Client: A tyrosine sits in a loop of my target, a DUF2507 domain-containing protein from Sporosarcina, and my starting nanobody is modelled against it. The target sequence is: MAHDSTTEPTRFGYELLRDHVIPGILGKHEEDILYWAGKDIARKFPLYSIDEIPEFFKEAGWGKLVISSTGKEETDYLLTERIISPATRESVRLESGFLAQQYQIANGCLTECYGSRNEETGEMILQVRWDETYEIDN

The nanobody starts as: QVQLAESGGGLVQPGGSLRLSCSASGGVSGINIMGWYRQAPGKQRELVASIGMGADRDTNYADSVKGRFTISRDNVEKRVYLEMNNLKPEDTAVYYCNAVKFSKDYWGQGTQVTVSS

Computed backbone of the complex, before any changes:
């Protein structure tokens, strides 16, 4: 990164770190470690409201996040416009950990998030689920 | 948009103490670092101290102020403080509160600190 430059980081630099360096270091533990890392990021960058999560996704280059459905103990998101190349993994464990932790902080309940792809549309879905009977005293 | 307000500056004799305060408002969610910079006439703005706003509260100090200045925060009131002890004439500057949100810097208007006999 140039010291006094106004140049933006490159897409290649992002892909090098995210898609090559990180997976190469983490190996078979990548999915679990990234999930934990996403939770750690959420603790470092606290948001006051879950409504602010889409802006964080945009600023982090994670894509466009839009609510697709809500329920008593669940919220589903569509994730589009991701910065990925054809060789990039489709994993969303980092993003899922961040979502889970932000919801757990906001709701005070044990929360998890799962990623899957809609086979008909190809869209990535992030499914946030919490358990109102399992309170977390944070 | 993030807004920062400083207070606590003033005139003090060498060896004296001052406590600066900074409050943040207006879109403060996502601020991960706050701190203090200073700028003396004819010089570049320089870091004095910074503190993490997340769980870890990591602090960083310029070498010239280590042991004399202490940064702290109050998350309930969204404030940061700079306790300045054993002040020296070379500490004379305008002190600016800084916040970092999404890797962008935000600045207060500054508060004057003058150390002279």

Consultant: That is Y48, numbering each chain sequentially rather than by an antibody scheme. Every structure and outcome here is computed, and none is measured. The binder's V28, S29 and K78 lie against Y48, with G30 and N32 along the same target loop and F102 against a target helix. Each trial is compared with the reference, the best design so far.

Client: Can the G54→Q/A55→L variant out-bind the reference?

Consultant: No, it is predicted to fall short. Both small CDR2 residues graze the target's R43, and G54 also K44. The variant cannot be placed reliably, so crowding is only a guess.

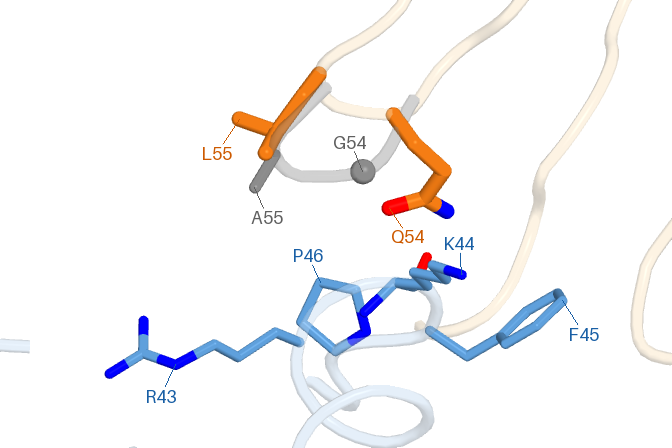
G54→Q/A55→L near the target's R43 and K44, with old side chains gray, new ones orange and target residues blue. Here and below, any dashes link polar atoms that lie close in one sampled model; the text counts only contacts that most of the models share.

Client: Does S29→A/G30→S compromise recognition of the target?

Consultant: Yes, in the prediction it does. In CDR1, S29 hydrogen-bonds to the target's E52 and Y48 backbone, while G30 pairs backbones with P46. No dependable pose emerges. Alanine lacks serine's hydroxyl, but either mutation could be responsible.

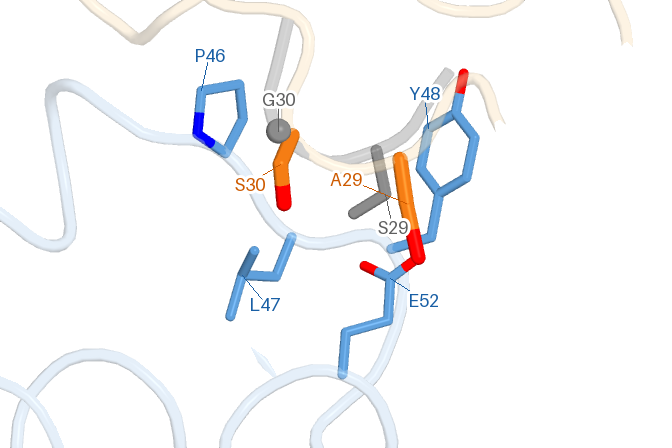
S29→A/G30→S beside the target's P46, Y48 and E52.

Client: Would G30→F/F102→N bind weaker than the reference, or stronger?

Consultant: Weaker, the prediction says, with an uncertain pose. Position 30 gains a large ring, while CDR3 loses the one resting on the target's E55, F56 and E59. This trial cannot separate those effects.

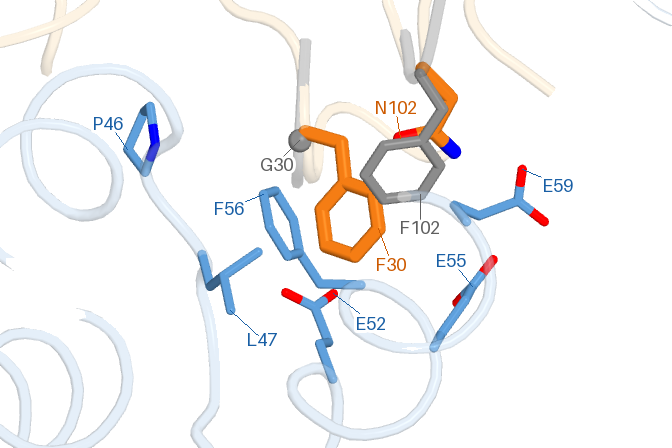
G30→F/F102→N with the target's P46, E55, F56 and E59.

Client: Suppose we introduce S29→Y/G54→R. What happens to binding?

Consultant: Predicted binding decreases, and the placement is unreliable. Tyrosine may be too long for serine's hydrogen bonds, and arginine brings positive charge toward the target's R43 and K44.

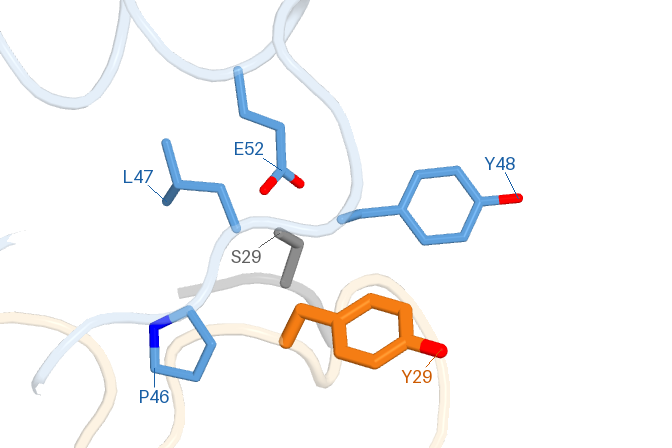
S29→Y beside the target's L47, Y48 and E52.

Client: Can N32→I outdo the reference?

Consultant: No, it is expected to bind less well. N32, in CDR1, rests against the target's F45. Isoleucine might seem a natural partner for that ring, yet no convincing pose results, and the contacts don't explain why.

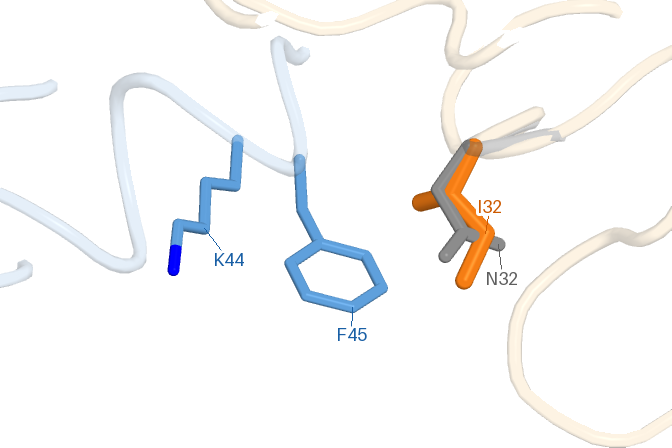
N32→I, laid onto the earlier design's pose, by the target's K44 and F45.

Client: Does S29→T/G30→D impair recognition?

Consultant: Yes, predicted recognition suffers, and the pose is doubtful. Threonine keeps a hydroxyl but adds a branch beside the target's loop, while aspartate could be repelled by its E52.

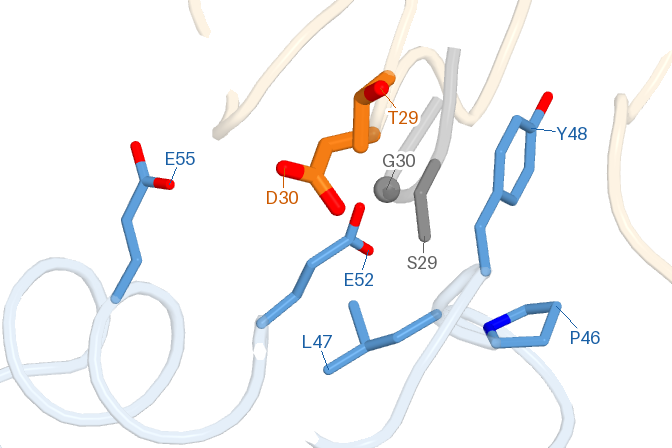
S29→T/G30→D near the target's P46, Y48 and E52.

Client: Would G30→F alone bind weaker or stronger?

Consultant: Far stronger, by prediction, and it becomes the reference. Glycine offers only the backbone bond to the target's P46. Phenylalanine keeps it and nestles among F45, L47, E52, I53, F56 and F98, apparently filling a largely hydrophobic pocket. The binder's S29 gains a bond to the target's S49 backbone, and K101 a salt bridge to the target's E55. This points to F102→N as the liability in the earlier pairing.

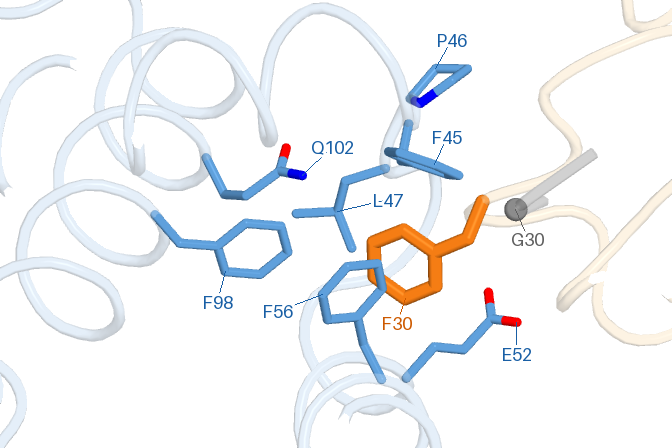
G30→F among the target's F45, L47, F56 and F98.

Client: What happens to binding with G27→M/F102→W?

Consultant: It drops sharply in the prediction, with no trustworthy pose. G27, in CDR1, only brushes the target's E52. Tryptophan may be too bulky for F102's place against the target's F56, though methionine could also be at fault.

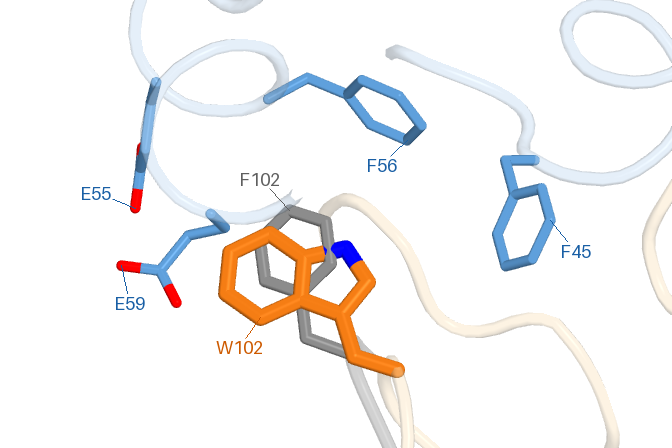
F102→W by the target's E55, F56 and E59.

Client: Can G27→K/R57→S out-bind the reference?

Consultant: Yes, it is predicted to, and both mutations carry forward. K27 only skims the target's E52 and E55, but its positive charge may suit them. Position 57, in CDR2, has no lasting contact either way. The backbone of S29 gains a hydrogen bond to E52. Neither mutation can take sole credit.

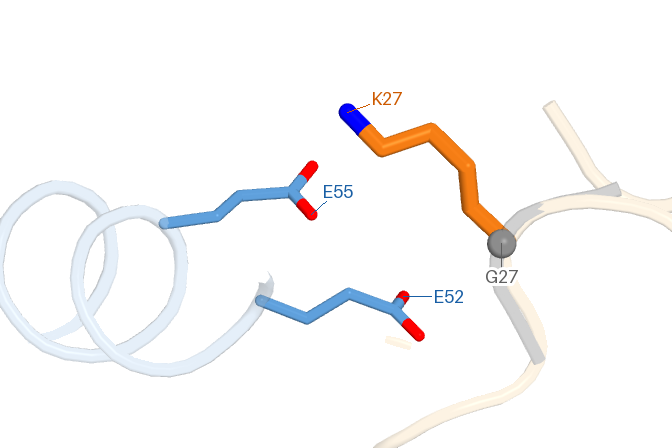
G27→K near the target's E52 and E55.

Client: Does A55→E/F102→M compromise recognition?

Consultant: No, predicted recognition improves, making this the reference. The binder's A55 by now lies against the target's R43, backbones hydrogen-bonded. Glutamate keeps that and adds a salt bridge. M102 touches the same target residues as phenylalanine, and the binder's Q1 gains a hydrogen bond to the target's E55. The salt bridge is a plausible cause, but is not isolated.

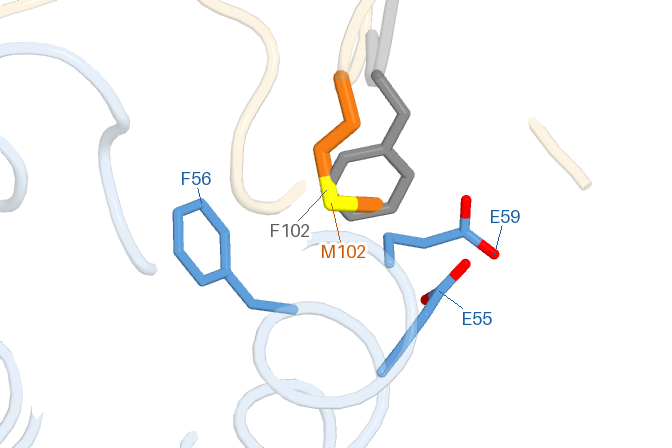
F102→M against the target's E55, F56 and E59.

Client: Would N32→D/E55→V bind weaker or stronger?

Consultant: Weaker is the expectation. Valine keeps the backbone bond and contact with the target's R43 but cannot form the salt bridge. D32 still meets the target's F45, though a charge may be unwelcome there.

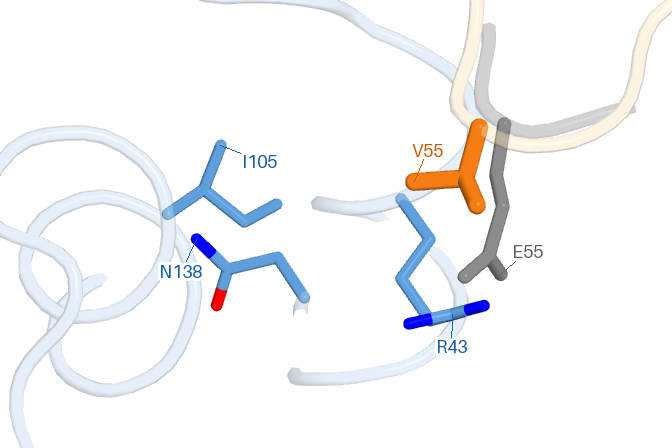
The binder's E55→V with the target's R43, I105 and N138.

Client: And if we introduce K27→G/N32→T?

Consultant: Predicted binding decreases greatly. Glycine removes the positive charge near the target's E52 and E55, and Q1 loses its hydrogen bond. T32 still touches the target's F45. These modest contact changes don't fully explain so large a drop.

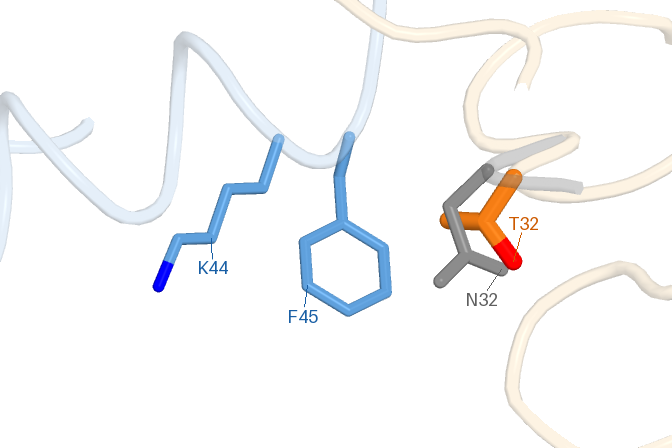
N32→T beside the target's K44 and F45.

Client: Can K27→G/E55→A beat the reference?

Consultant: No, it falls short in the prediction. Alanine retains only the backbone bond to the target's R43, and the lysine's charge and the Q1 bond go too. Both reversions remove complementary charges, so either could matter.

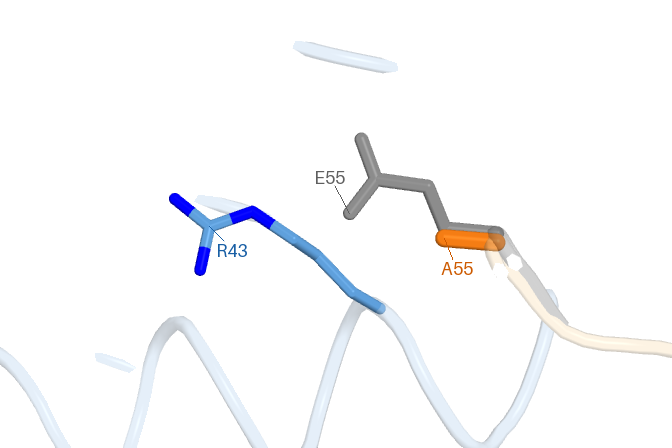
The binder's E55→A beside the target's R43.

Client: Does S29→D/E55→L harm recognition?

Consultant: Yes, as modelled. D29 still bonds to the target's Y48 and S49 backbone, but trades hydrogen bonds with E52 for a close like charge. Leucine touches R43 without a salt bridge. The binder also loses the Q1 bond, N75's backbone bond to Y48 and K101's salt bridge to E52.

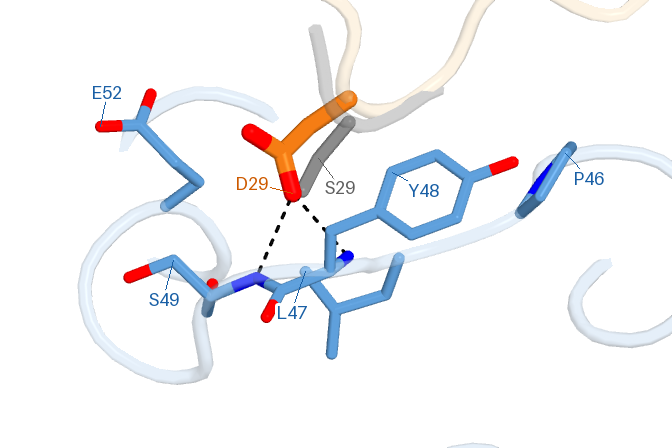
S29→D near the target's Y48, S49 and E52.

Client: Would F30→L/M53→F bind weaker or stronger?

Consultant: Much weaker, by prediction. Leucine reaches the target's F45, L47 and F56, but loses E52, I53, F98 and the backbone bond to P46. In CDR2, M53 grazes P46, whereas F53 has no consistent contact. The pose shifts: K104 meets the target's E59, but S29 and N32 lose contacts. An underfilled pocket is a reasonable inference.

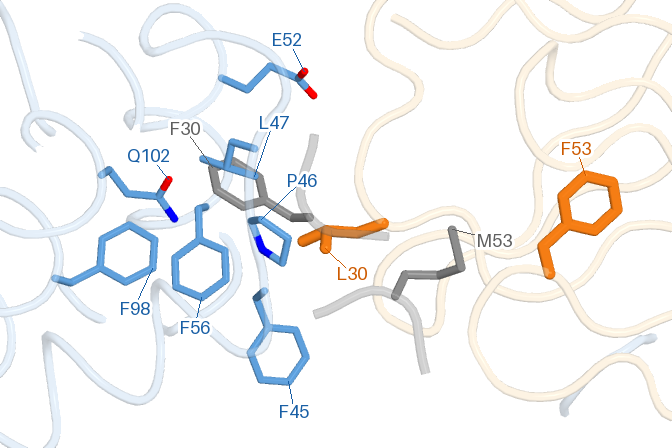
F30→L/M53→F with the target's F45, P46, F56 and F98.

Client: What does F30→L/N32→V do to binding?

Consultant: Predicted binding falls steeply, and the pose is unresolved. The pocket again loses its ring, and a branched residue replaces the asparagine beside the target's F45. Both F30→L variants fare far worse, though neither isolates that mutation.

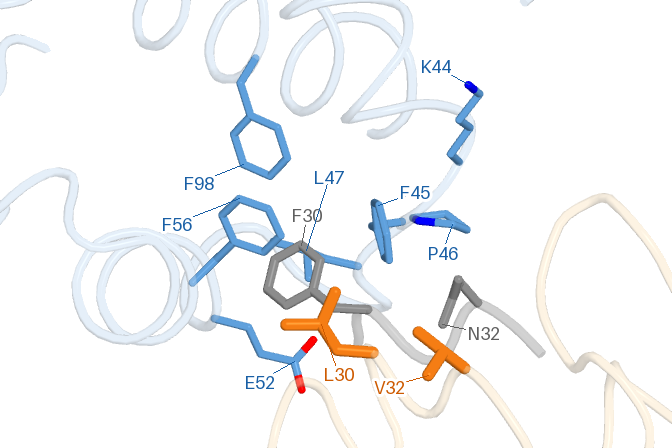
F30→L/N32→V near the target's F45, L47, F56 and F98.

Client: Which design is best overall?

Consultant: The one carrying G27→K/G30→F/A55→E/R57→S/F102→M. It has a confidently modelled interface and is predicted to bind far better than the start: QVQLAESGGGLVQPGGSLRLSCSASGKVSFINIMGWYRQAPGKQRELVASIGMGEDSDTNYADSVKGRFTISRDNVEKRVYLEMNNLKPEDTAVYYCNAVKMSKDYWGQGTQVTVSS

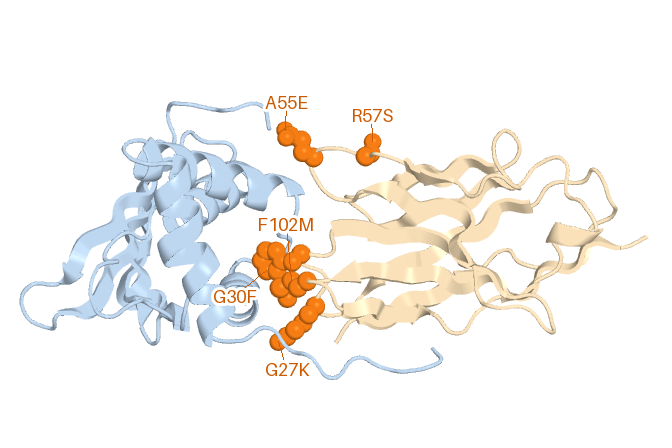
The final complex, target pale blue and binder pale orange, with side chains that differ from the start as orange spheres.

Client: So what does this target want from a binder?

Consultant: Above all, the predictions favor phenylalanine at binder position 30, in the pocket lined by the target's F45, L47, I53, F56 and F98. Beside it they favor serine at 29, bonding to the target's loop backbone and E52, and asparagine at 32 against F45. The binder's V28 and K78 flank the target's Y48, and methionine at 102 lies against its F56.

Around that core they favor complementary charges: glutamate at binder position 55 for the target's R43, and lysines at 27, 101 and 104 toward its E52, E55 and E59.

They disfavor isoleucine at 32 and, apparently, asparagine at 102. With less certainty, because these mutations come in pairs, they argue against leucine at 30, acids near the target's E52, tryptophan at 102, large residues at 54 and giving up the salt bridge to R43.